The starting design was a helical minibinder of 66 residues, set against a CheW-like domain-containing protein from Sphingomonadaceae, possibly just one domain of that protein. All structures and binding outcomes described here came from prediction, and none was measured in an experiment.

Target sequence: MNELLLIVVIAGERIALRSGDVQSVIELDLLAPVPCAPDHVAGLSALRSRVLTVIDCQCALGLGMAPNREAGAPAAVIDHDGHAYALLLDGIRNVTEARSAPGPVRTRMGGNWAGMSHGMVETDEGPVLLLDVGTVIAGPREVRAA

Starting design: MSRKKLTKEQVDELFDKLASAGSAAGYNILKFKETGNVETLEDVADQLESNPEYAEELAIIKAYLA

The predicted pose of the binder on its target:
């Protein structure tokens, strides 16, 4: 079976996330800003009894603050290095199969898309960028997120 | 036995229906099938609450959660 991809929209672009990376998709109940957090950390939210660190993927990519940093926004829940995160999305599209391994990325979208991706993956709907969720969570190198 | 359990076949059918619409609920059904986490299924129920297109699916999920 080919790997399943969740197709989402981030910063206006169709982007793939690995199914294995995404535990669920939710709408944020709340968004509580955290003083002194890095810019790409939008704040905290909750899912039932779990605290989620909300990540602004657009900001992490160097494309400015996402317009929907607020309660009600769609987000992908990621368990990463023992912590729970919510990757802020513009929207959700569909699930499809990866038809190739990740390949070379052509840089043409601005920001740091190539630096925060695993590469381009073929699908029945055409090529799509596969986001590296760990790198997006860590943010720009200047933030020194380890 | 008062509790109803979704069978693998029922989950597969729910996933097929929801995934064709490209919805968050379809993805969450996939993860419920993988993990068995009932909280994920509660997320699906919340997401279907206002959508009459999926009223039969919602009823099945609510019966399971009751």

The binder met the target with its second and third helices. On helix 2, Y27 lay among target L6, V22, S24, V25 and V95 and hydrogen-bonded to target S19 and the backbone of V22. Around it, binder A24 touched target V25, and binder L30 touched target L4. Binder N28 and K31 reached the target backbone at V25 and S19, respectively. On helix 3, binder E42 and D43 formed salt bridges with target R48, the backbone of binder E39 bonded to the same arginine, and binder Q47 bonded to the backbone of target V25.

Each mutant was made from the running best and compared with it. Changes always refer to binder positions.

With E39D, predicted binding was essentially unchanged. Binder residue 39 held target R48 through its own main chain, and the shorter aspartate kept both that hydrogen bond and the negative charge. The starting design remained the running best.

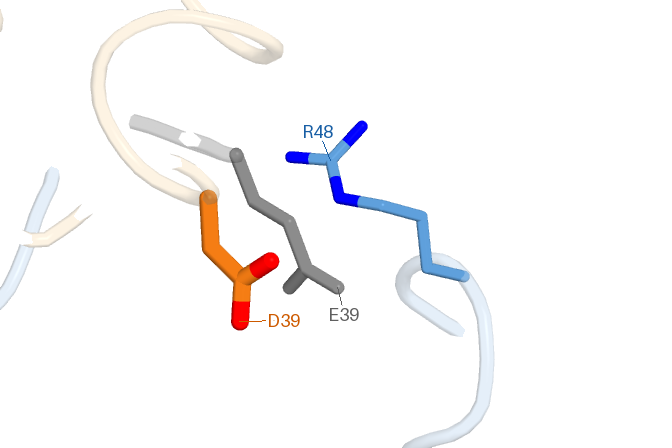
The E39D change beside target R48, with the old side chain in gray, the new one in orange and target residues in blue. The close-ups each come from a single predicted structure, whose polar contacts are dashed; the discussion ignores those that don't recur across predictions.

Y27Q was predicted to impair binding. The tyrosine ring had rested against target L6, V22, S24, V25 and V95, a largely nonpolar patch. Glutamine can form hydrogen bonds but offers no broad, flat face, which probably mattered here. The mutant could not be placed reliably on the target, so its contacts were uncertain.

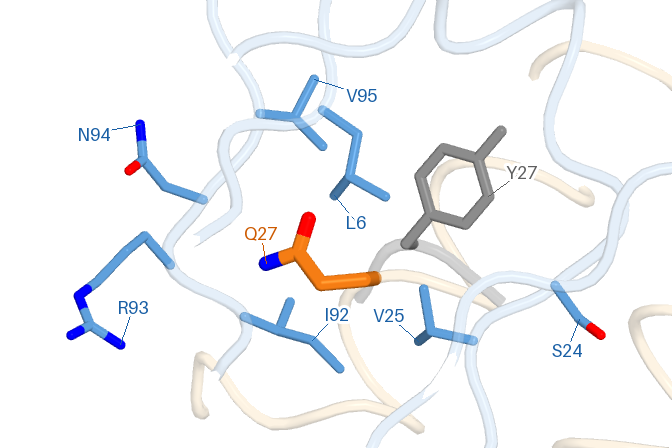
Y27Q with target L6, S24, V25, I92, R93, N94 and V95.

Y27R produced a large predicted loss. Again the model did not settle on a trustworthy arrangement. Arginine is long enough to replace tyrosine, but bringing a charge among the target's leucine and valines would plausibly cost more than its hydrocarbon stem could repay. Tyrosine stayed.

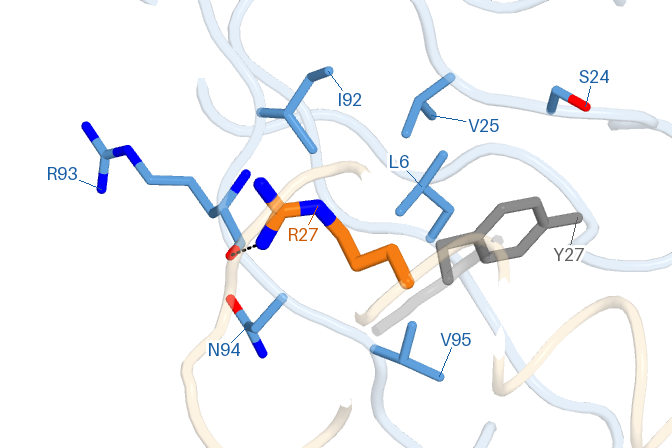
Y27R near target L6, S24, V25, I92, R93, N94 and V95.

K31E was predicted to be neutral. Lysine had bonded to the backbone of target S19, and glutamate instead touched and hydrogen-bonded to the serine itself. Binder N28, E34 and E39 picked up contacts with target V25, L4 and Q23, respectively, while binder Y27 lost its hydrogen bonds. These shifts may have cancelled out, and the charge reversal was not kept.

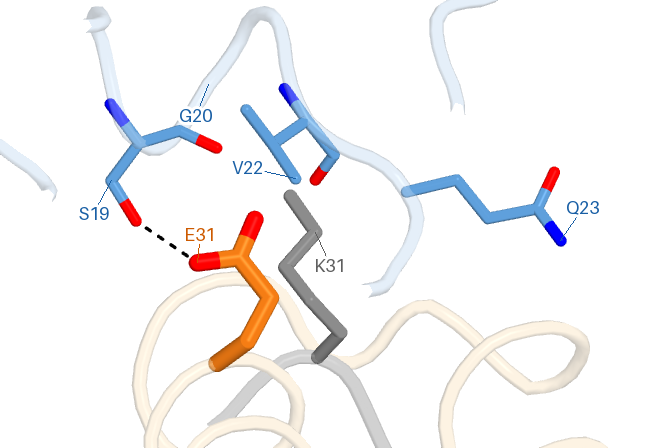
K31E alongside target S19, G20, V22 and Q23.

N28L reduced predicted binding. Asparagine had lain against target S24 and hydrogen-bonded to the backbone of target V25. Leucine is similar in size but has no polar group to offer a strand's exposed backbone. That missing bond was a likely cause, although the mutant's placement was too uncertain to confirm it.

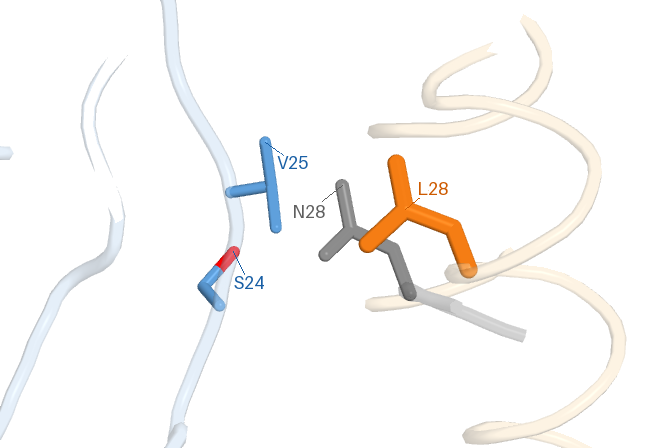
N28L next to target S24 and V25.

The double mutant A24M/T40N improved predicted binding and became the running best. Alanine had reached only target V25, whereas the long, flexible methionine also spread over target I26, E27, P74 and I92. Threonine had made no lasting contact, whereas asparagine bonded to the backbone of target Q23. Both the added nonpolar coverage and the new hydrogen bond could have helped, and neither change was tested alone.

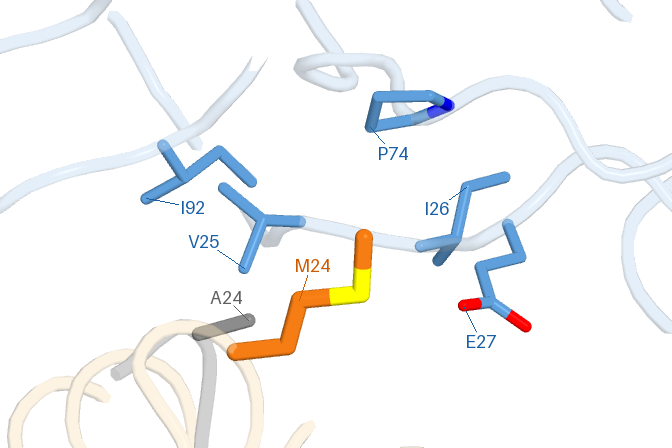
A24M with target V25, I26, E27, P74 and I92.

S23P brought a predicted gain and was carried forward. In the running best, binder S23 had touched target I92 and bonded to the backbone of I92 and R93. Proline gave up those bonds but stayed against the isoleucine. Its nonpolar ring may have suited that neighbor better, or it may have stiffened the early part of helix 2, since proline is often tolerated near the start of a helix.

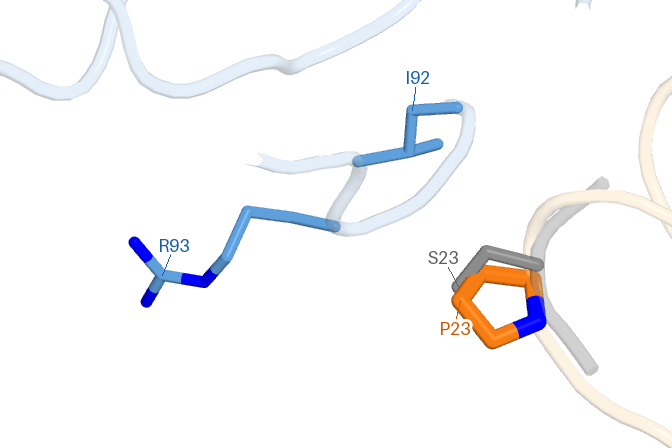
S23P beside target I92 and R93.

L30W was inferior by the score. The leucine, which by now rested on target V95, gave way to a ring that lay against target L4 and S19. Binder Y27 lost a hydrogen bond to S19, and binder K31 gained one to the backbone of target V22. The bulky tryptophan apparently fitted this spot less well, and leucine was retained.

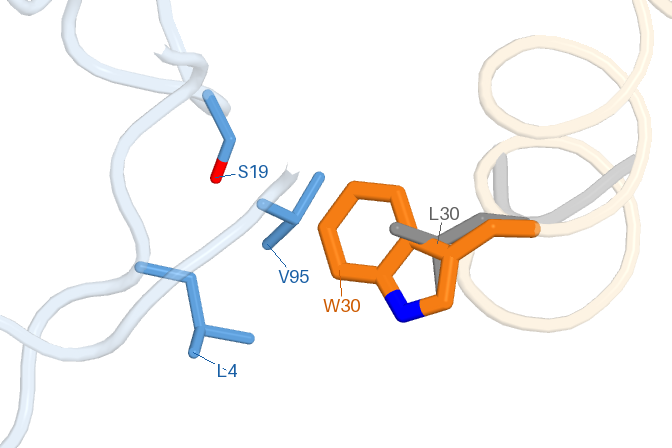
L30W among target L4, S19 and V95.

D46E was predicted to be deleterious. Binder D46 had formed a salt bridge with target R48 in the running best, and glutamate formed one too. Binder K31 even added contacts with target V22 and Q23. The contacts did not explain the loss, but they showed that keeping a charge pair did not guarantee an equivalent design.

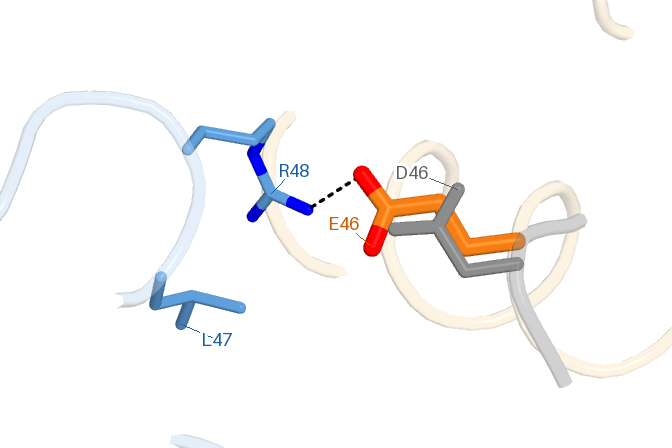
D46E near target L47 and R48.

Y27F was predicted to improve binding, and this mutant became the running best. Removing the hydroxyl ended the residue's hydrogen bonds to target S19 and V22, yet the ring stayed against target L6, V22, S24, V25 and V95 and also touched S19. Binder K31 gained a bond to the backbone of V22. Together with the glutamine and arginine mutants, this suggested that the site valued the aromatic ring itself. A partly buried hydroxyl must shed water, and its new bonds do not always repay that cost.

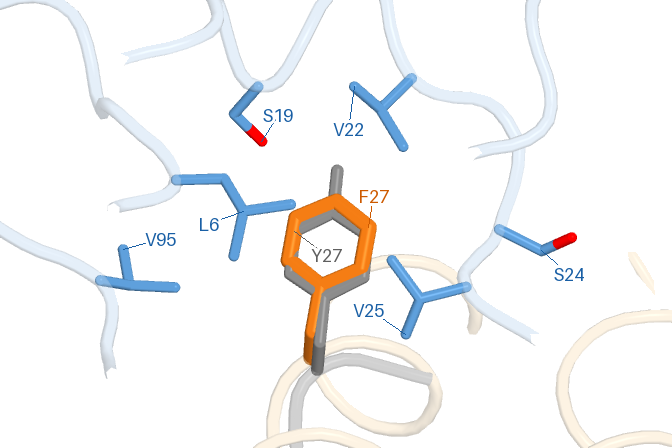
Y27F surrounded by target L6, S19, V22, S24, V25 and V95.

E39Q/E42N left predicted binding about the same. Binder E39 had been paired with target R50 and binder E42 with target R48, and the neutral amides removed both salt bridges. Q39 hydrogen-bonded to R48 through its side chain and backbone, while N42 stayed in touch with that arginine. These two charges thus seemed replaceable by polar contacts, but the running best stood.

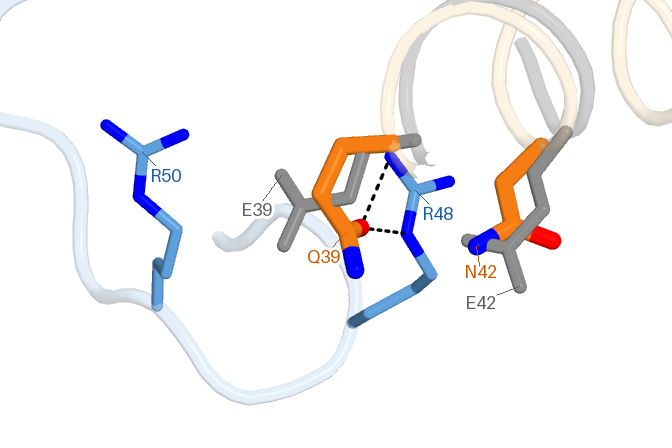
E39Q/E42N with target R48 and R50.

F27L/D46A reduced predicted binding sharply. Leucine reached target L6 and V25 but no longer covered S19, V22, S24 or V95. Alanine abandoned the salt bridge to target R48, although binder E39 came to lie against that residue. Positions 27 and 46 had each proved sensitive before, so the loss could not be assigned to either change alone.

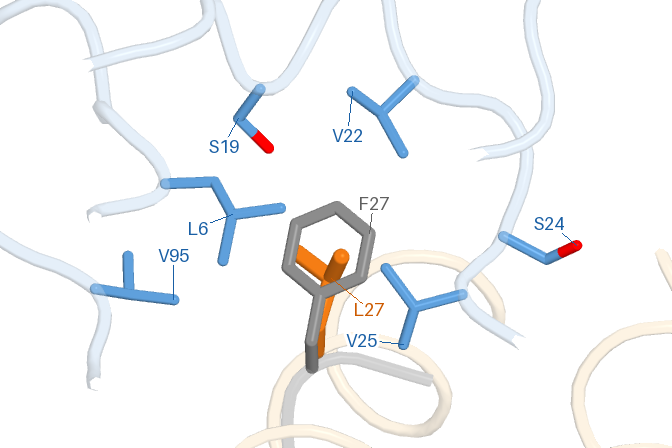
F27L with target L6, S19, V22, S24, V25 and V95.

G26K was neutral in the prediction. Glycine had no persistent contact with the target, whereas lysine leaned on target V95, presumably through its hydrocarbon stem. Binder K31 also touched target Q23. There was evidently room for a long side chain, but the extra contact brought no clear benefit and was not adopted.

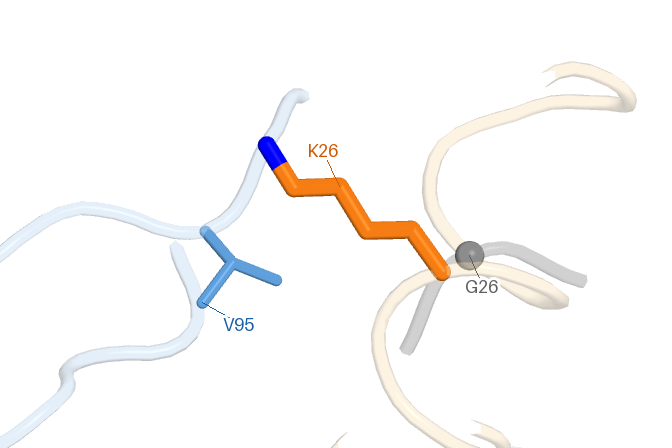
G26K beside target V95.

Q47L was superior by the score and joined the running best. Glutamine had bonded to the backbone of target V25, while leucine instead rested against target E27, probably along the nonpolar part of that side chain. The backbone of binder E39 also regained its bond to target R48. Leucine favors helices and may have fitted more snugly here. Notably, the same kind of exchange, an amide for leucine, had fared poorly at binder position 28, even though both amides bonded to V25.

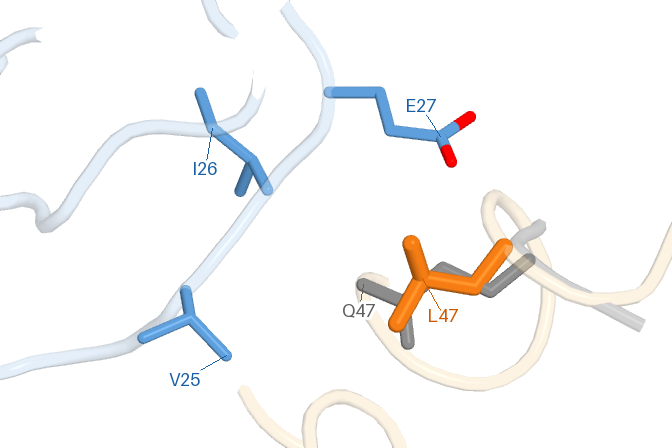
Q47L near target V25, I26 and E27.

For E9K/N40L, predicted binding was roughly unchanged. Binder position 9, on helix 1, stayed clear of the target with either charge. Binder position 40 traded its bond to the backbone of target Q23 for contact with target S24, and binder E39 switched its salt bridge from target R50 to R48. The asparagine's hydrogen bond therefore looked dispensable in this setting, though neither change was kept.

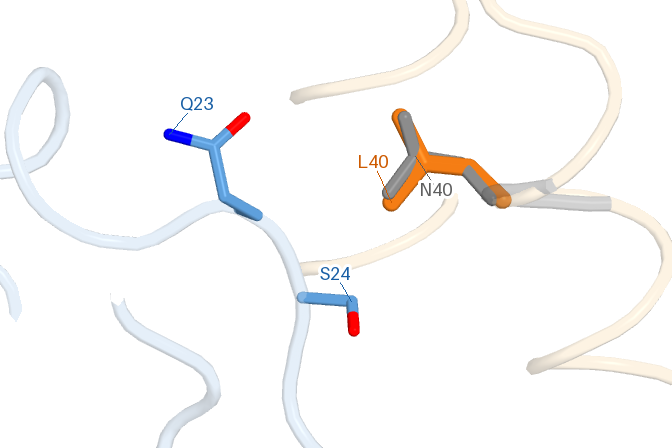
N40L alongside target Q23 and S24.

N28H/L47P was predicted to be strongly deleterious. Histidine preserved the bond to the backbone of target V25, lay against that valine and added a bond to target S24. Proline lost the leucine's contact with target E27, and binder E39 lost its links to target R48 and R50. A proline well into helix 3 could have distorted it, since proline cannot donate the backbone hydrogen bond a helix needs. That was a plausible explanation, but the histidine was not tested separately and could have contributed.

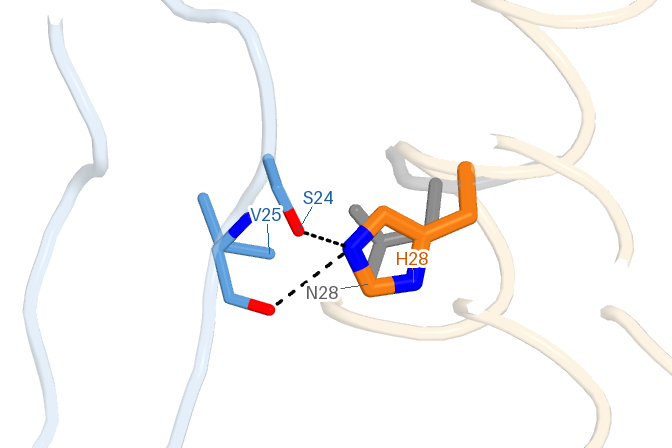
N28H next to target S24 and V25.

F15Y gave a predicted loss. Neither ring at this helix 1 position had steady contact with the target, and the only new interaction was between binder P23 and target R93. The interface offered no explanation. The added hydroxyl might have disturbed the binder's own packing, and phenylalanine stayed.

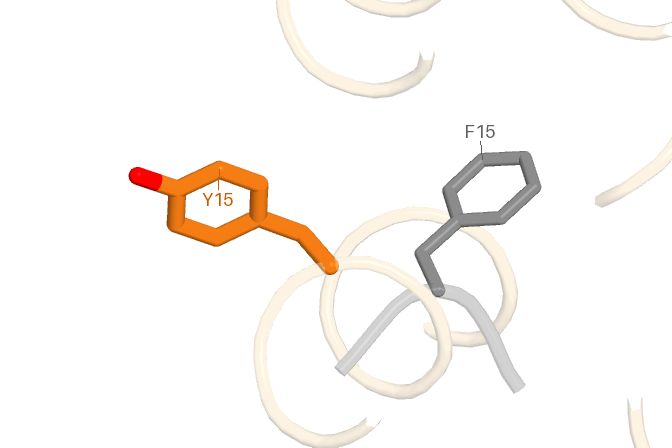
F15Y, with no target residue close enough to be drawn.

L30E was predicted to impair binding. Leucine had covered target V95, while glutamate found no lasting partner. New hydrogen bonds from binder K31 to target S19 and from binder E39 to target Q23 evidently did not compensate. Like tryptophan, glutamate had left V95, suggesting that a medium-sized nonpolar side chain suited this position.

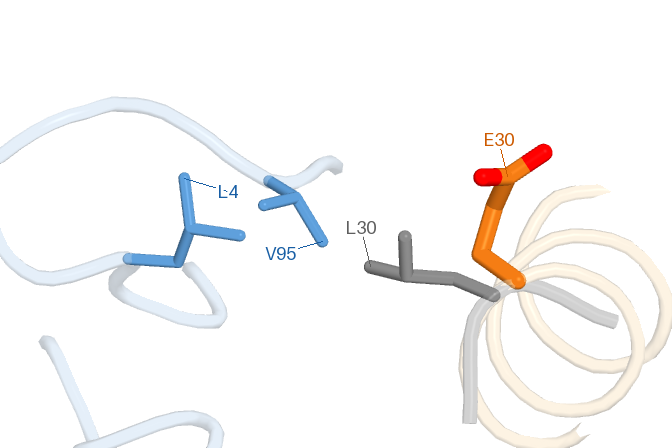
L30E near target L4 and V95.

L41I/D43I made no appreciable difference to predicted binding. Binder position 41 remained away from the target. Binder D43 had bonded to target S24, touched target I26 and paired with target R48, whereas isoleucine lay against target I26 and L47. Binder E39 also touched target L47 but lost its backbone bond to R48. Nonpolar contact may have offset the lost polar bonds, and the running best was unchanged.

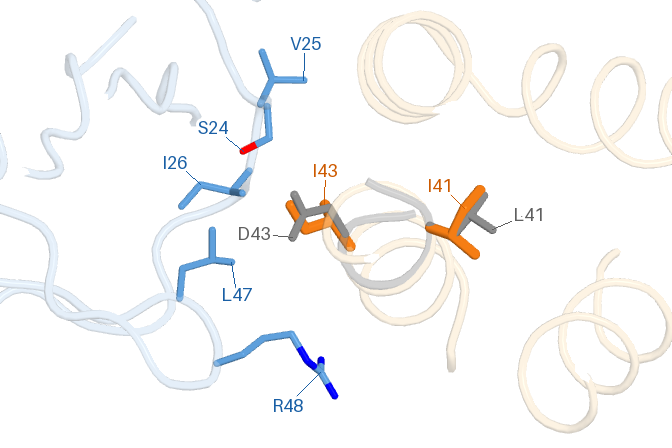
L41I/D43I with target S24, V25, I26, L47 and R48.

The best design overall carried S23P/A24M/Y27F/T40N/Q47L. Its predicted binding was greatly improved over the start, and its interface was modelled with confidence.

Final design: MSRKKLTKEQVDELFDKLASAGPMAGFNILKFKETGNVENLEDVADLLESNPEYAEELAIIKAYLA

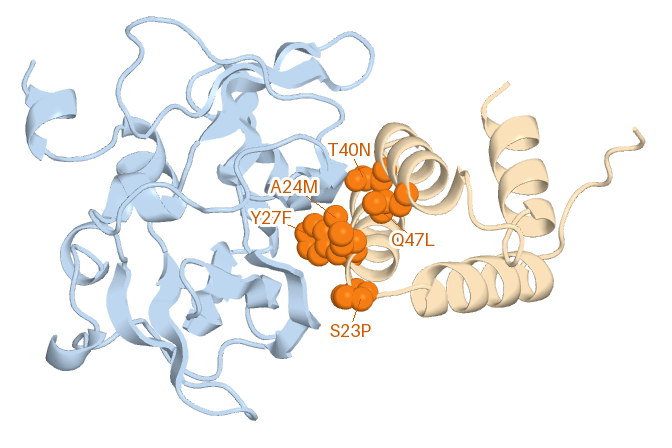
The whole final complex, with the target in pale blue, the binder in pale orange and the side chains that differ from the start as orange spheres.

Taken together, the predictions favored nonpolar coverage of the target's strands by helix 2. The clearest preference was for an aromatic ring at binder position 27, over target L6, V22, V25 and V95, with phenylalanine ahead of tyrosine. Around that ring, they favored proline at binder position 23 against target I92 and leucine at position 30 against target V95. Methionine at binder position 24 spanned target V25 to E27, P74 and I92, though it was tested only together with T40N. Asparagine at binder position 28, bonded to the backbone of target V25, was preferred to leucine.

On helix 3, the predictions favored leucine at binder position 47 against target E27, and aspartate over glutamate at position 46, facing target R48. The other acidic residues near target R48 and R50, at binder positions 39, 42 and 43, could be exchanged with little predicted effect in the combinations tried, as could the residues at 26, 31 and 40.

The changes to avoid, by these predictions, were glutamine or arginine at binder position 27, leucine at 28, a bulky or acidic residue at 30, glutamate at 46 and tyrosine at 15. Leucine at 27, alanine at 46, histidine at 28 and proline at 47 were suspect too, but only on the evidence of double mutants. Throughout, a well-fitted nonpolar side chain was often predicted to serve this target better than an additional hydrogen bond.